The target was a DUF4398 domain-containing protein from a Porphyromonadaceae bacterium, with the sequence: MKKMTGLSMVLAGYFLMISCGGIDSDAKKAAELTNQSIRQSVDLELEKSQKTYHKAQALIEKHKNTKTWNEFNRLYKMYRDQEKASPEP

The starting binder was a nanobody, numbered here sequentially along its chain: QVQLAETGGGLVQPGGARTLSCAASESISNLHILGWYRQAPGKPRELVAEIILGWINLYGDSLKGRFTISRDNAANTVNLQMNNLAPEDTALYYCNAARRRGGRWYAYWGQGTQVTVSS

A model of the two together, with the target as the first chain:
């Protein structure tokens, strides 16, 4: 049985557990936001595109320069590039 | 069809610098992802650097901050500045571009330019 006793045991462990739980989810969301930003740019909704891009950037930056980066980056590119086709005729 | 052509490869001494350039057959402003990859003998192709919508620069983990990707809209090129080169940077370097059109991704690759680092 695990126990937390008192407020003096406030700890990094709790915050670390919260931040460690989302590599696949974060990668998928970052990829969706990246693709949304690209669509908004194509549709000339540039202010929206920039706001959407910043949300993607926040997720990317969460994993950058951490031990989760290789897994995150692999998944991000996989989700972002789904349905890539051959070069255009 | 977008054609990509790399230049700037060759023999380089350890510690040296080199700029690779990639010319595109269409305006690079129409390409949503622009990048450089490399492949050393016996290794899988790996990301070196990429630009997304001109804003995101993603770099491969093994580069230790020595490489910089940029776009030159006037020359219509994507450039890779490589500094403090070492033998492990020896590889065939490929330009890559992608764009989303009609709900689909289209990807384009250059033929590659060889960079060889040796004394």
């Amino acid at each position: 049985m695990k126990k937390m006793t008192g407020l003096s045991m406030v700890l990094a462990g709790y915050f670390l557990m919260i931040s460690c739980g989302g590599i696949d989810s974060d990668a998928k969301k970052a990829a969706e936001l990246t693709n949304q930003s690209i669509r908004q740019s194509v549709d000339l909704e540039l202010e929206k595109s920039q706001k959407t891009y910043h949300k993607a950037q926040a997720l990317i930056e969460k994993h950058k320069n951490t031990k989760t980066w290789n897994e995150f980056n692999r998944l991000y590119k996989m989700y972002r590039d789904q349905e890539k086709a051959s070069p255009e005729p | 069809q977008v054609q990509l052509a790399e230049t700037g490869g060759g023999l380089v001494q350890p510690g040296g610098a080199r700029t690779l350039s990639c010319a595109a057959s269409e305006s690079i402003s129409n390409l949503h992802i622009l990048g450089w990859y490399r492949q050393a003998p016996g290794k899988p192709r790996e990301l070196v650097a990429e630009i997304i919508l001109g804003w995101i620069n993603l770099y491969g983990d093994s580069l230790k901050g020595r490489f910089t990707i940029s776009r030159d809209n006037a020359a219509n090129t994507v450039n890779l500045q490589m500094n403090n080169l070492a033998p492990e940077d020896t590889a065939l370097y490929y330009c890559n571009a992608a764009r989303r059109r009609g709900g689909r991704w289209y990807a384009y690759w250059g033929q590659g330019t060889q960079v060889t680092v040796s004394s």

The site was largely helical. The nanobody's CDR1 and CDR2 lay against target residues including Ser37, Ile38, Tyr53 and Arg80, its framework reached the target's Trp69 and Asn70, and CDR3 extended toward the stretch from Lys84 to Glu88. All structures and binding effects described here were computed, and none was tested by experiment.

The first variant changed the binder's Leu53 to Met, and the predicted effect was negative. In CDR2, the leucine had rested against the target's Ser37 and Ile38, whereas the methionine variant could not be placed reliably. Both side chains are hydrophobic, so the compact, branched shape of leucine may have mattered.

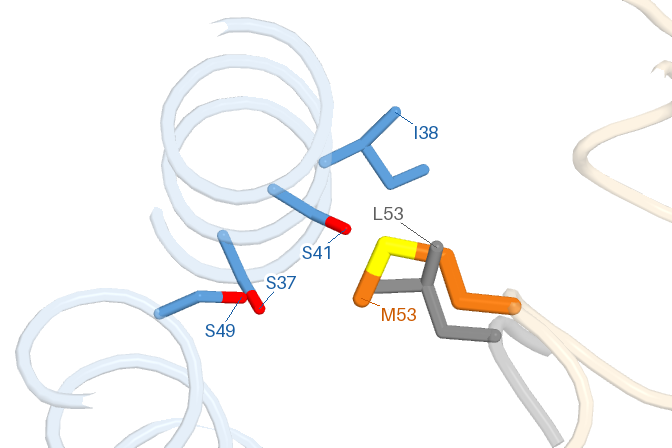
Leu53 to Met near target Ser37, Ile38 and Ser41, with the old side chain in gray, the new one in orange and target residues in blue. The close-ups each come from a single predicted structure, whose polar contacts are dashed; only those that persist from model to model count as bonds in the text.

Ala98 to Glu, in CDR3, was predicted to strengthen binding. Alanine had made no lasting contact, but glutamate formed a salt bridge with the target's Lys84, a plausible source of the gain. The nanobody also shifted, bringing its Leu47 against the target's Lys77, while its Arg99 lost a salt bridge to the target's Glu88. This variant became the working design.

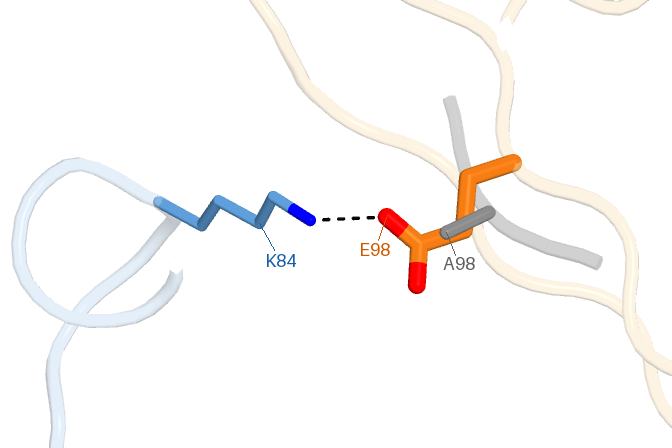
Ala98 to Glu beside the target's Lys84.

Replacing Trp55 with Arg in CDR2 was predicted to be neutral. Tryptophan had lain against the target's Gln50 and Tyr53, and arginine kept only the Tyr53 contact. Its long side chain apparently made an adequate substitute for the ring, but the working design retained tryptophan.

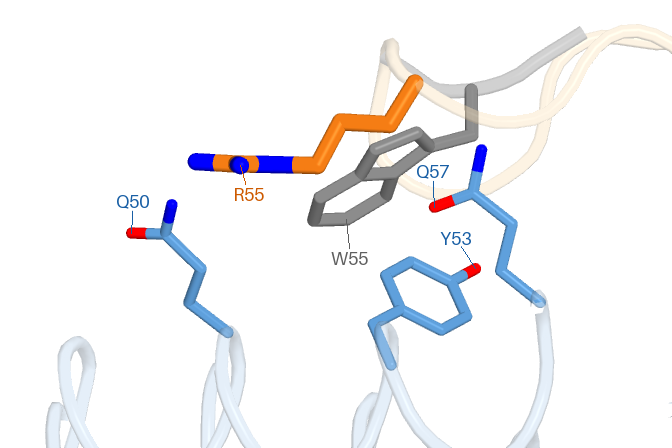
Trp55 to Arg near the target's Gln50, Tyr53 and Gln57.

Leu53 to Ala brought a large predicted loss. In the working design, this leucine touched the target's Ser37, Ile38 and Ser41, and with alanine no dependable binding arrangement emerged. Together with the methionine result, this suggested that the patch called for both the bulk and the shape of leucine.

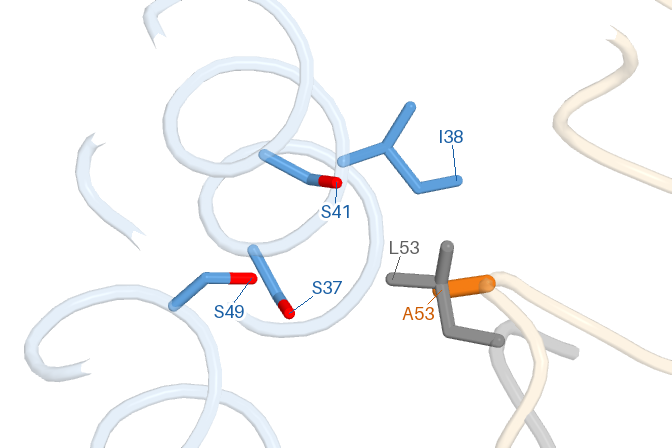
Leu53 to Ala near the target's Ser37, Ile38 and Ser41.

With Glu50 changed to Ile, the nanobody was much less likely to bind, by the model. This CDR2 glutamate had formed a salt bridge with the target's Arg80. Isoleucine offers neither charge nor hydrogen bonding to an arginine, which may explain why the variant's position on the target became uncertain.

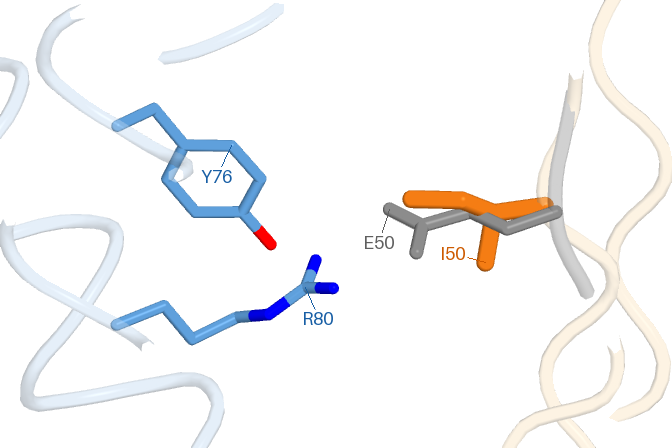
Glu50 to Ile, laid onto the earlier design's pose, near the target's Tyr76 and Arg80.

Arg100 to Lys, in CDR3, was predicted to weaken binding. Arginine had packed against the target's Ile38 and Arg39. Lysine lost the Ile38 contact and held its positive charge close to Arg39, so it probably offered less packing to offset the repulsion.

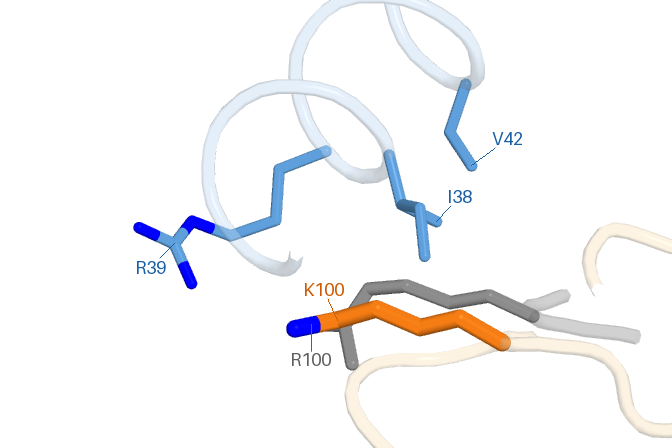
Arg100 to Lys beside the target's Ile38, Arg39 and Val42.

The substitution of Glu50 to Tyr was predicted to be strongly deleterious. As with isoleucine, the acidic partner of the target's Arg80 was removed, and no convincing complex was obtained. An aromatic ring can pair with arginine, but here it did not appear to replace the carboxylate.

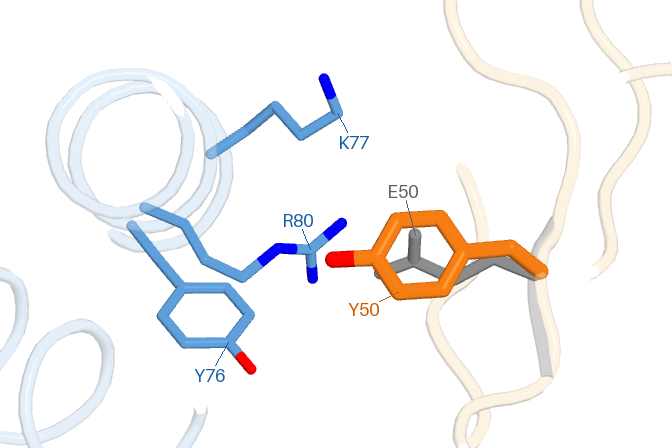
Glu50 to Tyr, laid onto the earlier design's pose, near the target's Tyr76, Lys77 and Arg80.

The next variant combined Trp55 to Arg with Arg100 to Tyr, for a large predicted gain. Arg55 only grazed the target's Gln50, Tyr53 and His54. Tyr100 lay against the target's Arg39 and Val42, replacing a like charge with a neutral ring suited to both an arginine and a hydrophobic neighbor. The nanobody shifted again: its Asn57 gained hydrogen bonds to the target's Tyr53 and Tyr76, and its Leu58 met the target's Trp69.

Because Arg55 alone had been neutral, the tyrosine was the likelier cause, although the two may have cooperated. Both substitutions entered the working design.

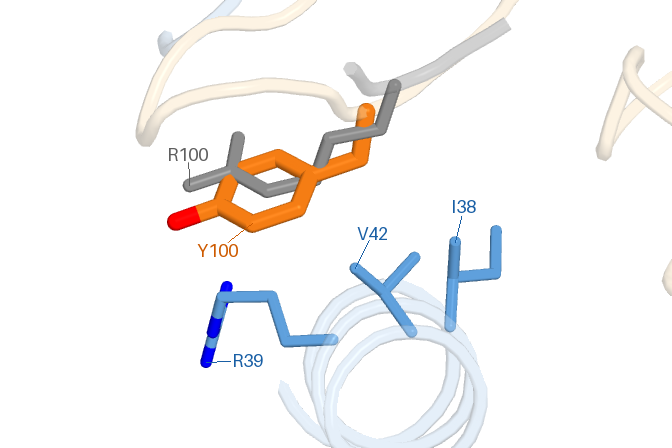
Arg100 to Tyr beside the target's Ile38, Arg39 and Val42.

For Ile52 to Tyr, the predicted effect was strongly negative. This CDR2 isoleucine had contacted the target's Ile38 and Tyr53, which lie on different helical stretches, and the tyrosine variant found no reliable placement. The larger, rigid ring may have crowded the space between them.

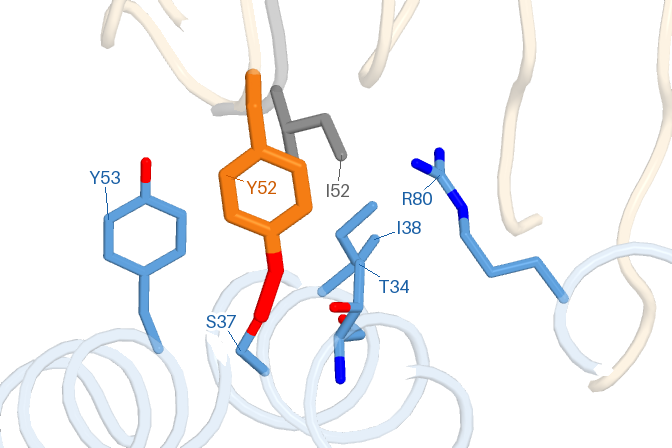
Ile52 to Tyr among target residues including Ile38 and Tyr53.

Ile56 to Leu in CDR2, together with Trp105 to Tyr in CDR3, was predicted to weaken binding greatly. Leu56 engaged the target's Tyr53 more closely than isoleucine had. Tyr105 kept tryptophan's packing against the target's Asn35, Ile38 and Lys84 and gained a hydrogen bond to the Asn35 backbone, but lost the contact with Glu83 and the backbone hydrogen bond to Ala85. The binder's Asn57 also let go of both target tyrosines. Neither substitution was tested alone, so the loss could not be assigned, and neither was kept.

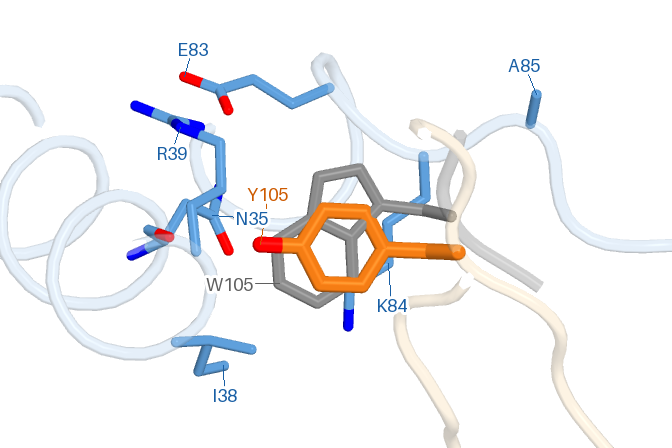
Trp105 to Tyr among target residues including Asn35, Ile38, Lys84 and Ala85.

Changing Tyr100 to Gln produced a large predicted loss. Glutamine still touched the target's Arg39 but no longer reached Val42, and the binder's His32 lost its Val42 contact too. Since glutamine is also uncharged, the tyrosine had probably contributed through its broad ring as well as its neutrality.

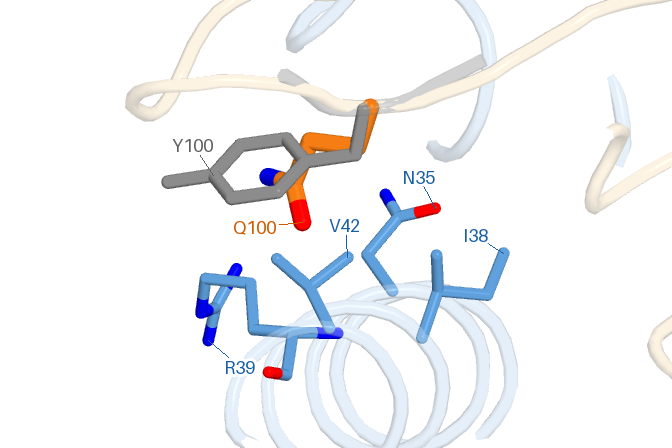
Tyr100 to Gln near the target's Ile38, Arg39 and Val42.

Tyr108 to Thr, in CDR3, made binding much less likely, by the model. Neither residue held a persistent contact with the target in this arrangement, so direct contacts did not explain the result. The binder's Glu26 did come near the like charge of the target's Glu88, perhaps reflecting a change in how the loops were supported.

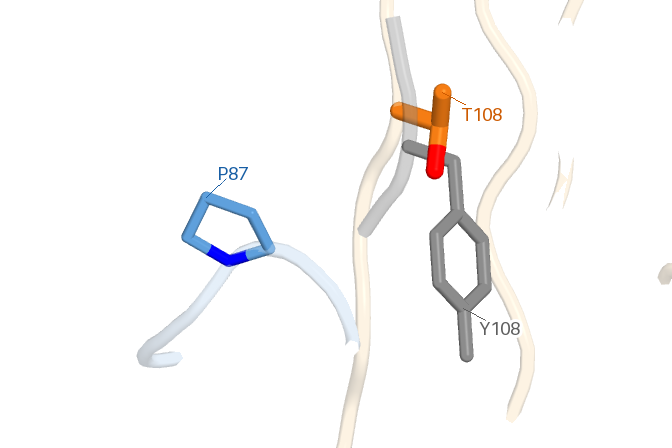
Tyr108 to Thr near the target's Pro87.

The binder's Asn57 to Leu was predicted to be highly deleterious. This CDR2 asparagine had hydrogen bonded to the target's Tyr53, Gln57 and Tyr76, whereas leucine merely brushed the target's Lys64. The two side chains are similar in size, which pointed to the amide's ability to donate and accept hydrogen bonds as the missing property.

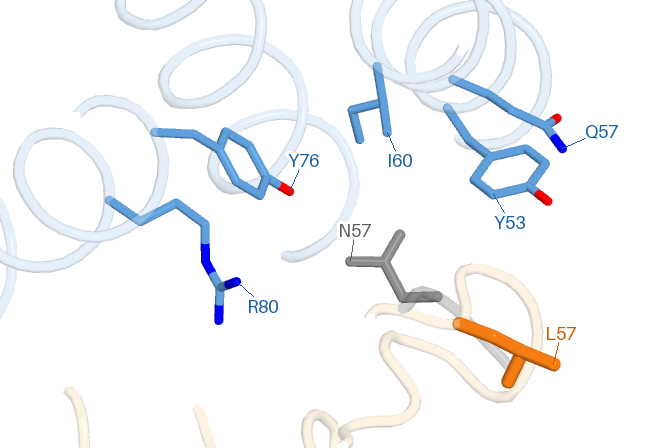
Asn57 to Leu among target residues including Tyr53, Gln57 and Tyr76.

A large predicted loss followed Tyr106 to Val in CDR3. The tyrosine had rested on the target's Pro87, a common pairing of rings, and the shorter valine made no stable contact. Farther away, hydrogen bonds from the binder's Asn57 to the target's Tyr53 and from its Asp61 to the target's Trp69 disappeared, suggesting a wider disturbance of the fit.

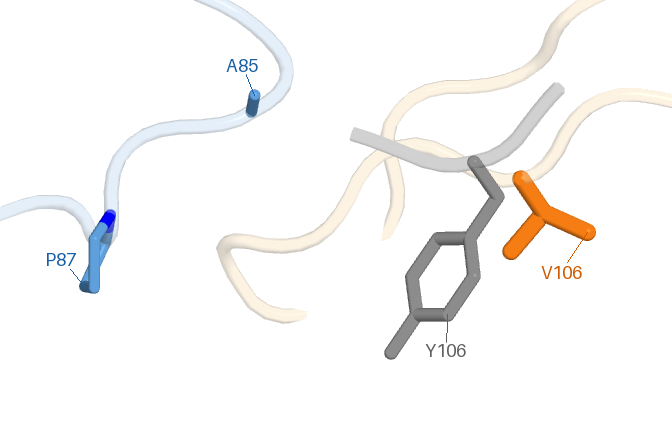
Tyr106 to Val near the target's Ala85 and Pro87.

Ile33 to Val in CDR1 and Glu50 to Gln in CDR2 together had a strongly negative predicted effect. Valine made only glancing contact with the target's Ile38, against which isoleucine had packed. Glutamine lost the salt bridge to the target's Arg80, and the binder's Asn57 again parted from the target tyrosines. The result agreed with a need for charge at position 50, although the smaller residue at position 33 could also have contributed.

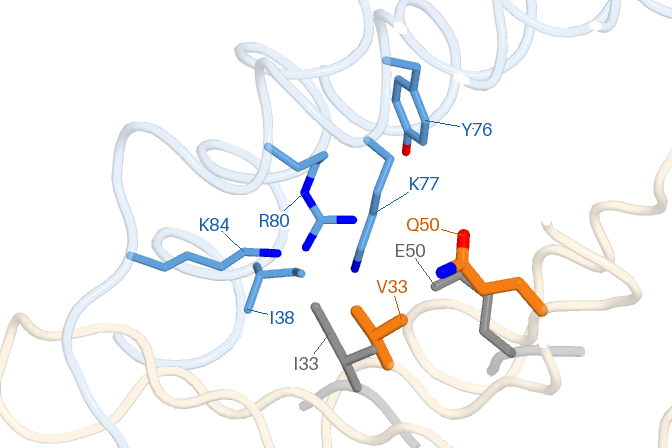
Ile33 to Val and Glu50 to Gln near target residues including Ile38, Tyr76 and Arg80.

His32 to Asn, in CDR1, was predicted to be beneficial. Histidine had touched the target's Ile38 and Val42, while the smaller asparagine touched only Ile38. The binder's Glu98 was no longer close to the like charge of the target's Asp81, which may have helped, but the contacts gave no clear explanation. Asn32 was carried into the working design.

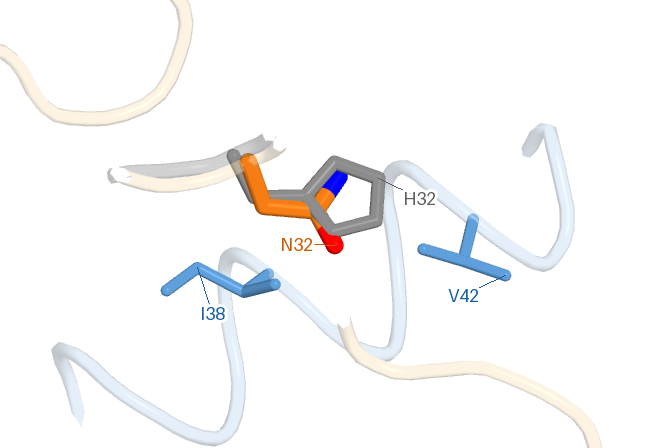
His32 to Asn beside the target's Ile38 and Val42.

Tyr100 to Asn was predicted to weaken binding sharply. Where tyrosine had covered the target's Arg39 and Val42, asparagine left the model without a well-defined complex. As with glutamine, a polar amide seemed unable to supply the packing surface of the ring.

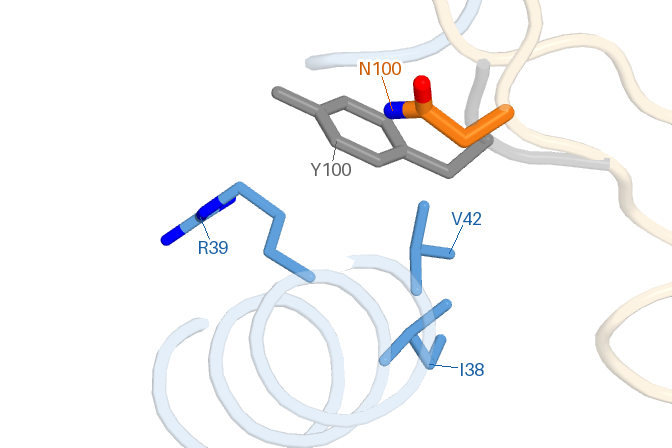
Tyr100 to Asn near the target's Ile38, Arg39 and Val42.

With Arg55 changed to Ala, the predicted loss was large. Alanine still touched the target's Tyr53, but the binder's Asn57 lost its hydrogen bonds to the target's Gln57 and Tyr76, and its Leu53 left the target's Ser41. Since tryptophan and arginine had performed alike, a large side chain here may have helped to seat the rest of CDR2.

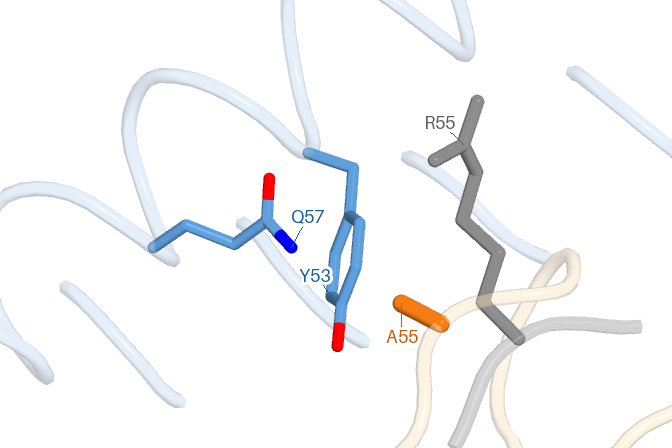
Arg55 to Ala near the target's Tyr53 and Gln57.

The best design overall carried His32 to Asn, Trp55 to Arg, Ala98 to Glu and Arg100 to Tyr. Its interface was modeled with confidence, and it was predicted to be much more likely to bind than the starting nanobody. Its sequence was: QVQLAETGGGLVQPGGARTLSCAASESISNLNILGWYRQAPGKPRELVAEIILGRINLYGDSLKGRFTISRDNAANTVNLQMNNLAPEDTALYYCNAERYRGGRWYAYWGQGTQVTVSS

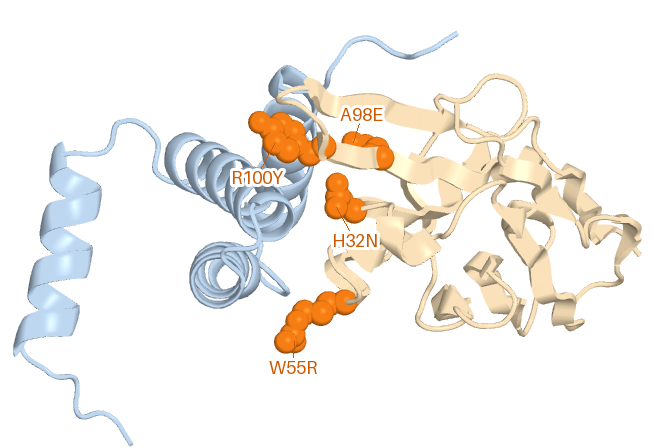
The final complex, with the target in pale blue, the binder in pale orange and the side chains that differ from the start as orange spheres.

On this target, the predictions favored acidic binder residues opposite the basic Arg80 and Lys84, supplied by Glu50 and Glu98. Around the target's Ile38 they favored closely fitted hydrophobic side chains, notably the binder's Ile52 and Leu53, with Ile33 and Trp105 also packing there and asparagine preferred to histidine at position 32. The target's Arg39 and Val42 were best met by a tyrosine at binder position 100. In CDR2, the model preferred a large residue at position 55 and an asparagine at position 57 to hydrogen bond with the target's Tyr53, Gln57 and Tyr76.

The predictions argued against removing the charge at binder position 50, enlarging Ile52, reshaping Leu53, or putting a positive charge or an amide at position 100. They also disfavored shrinking the binder's Arg55, Tyr106 or Tyr108, even though these residues made little direct contact with the target.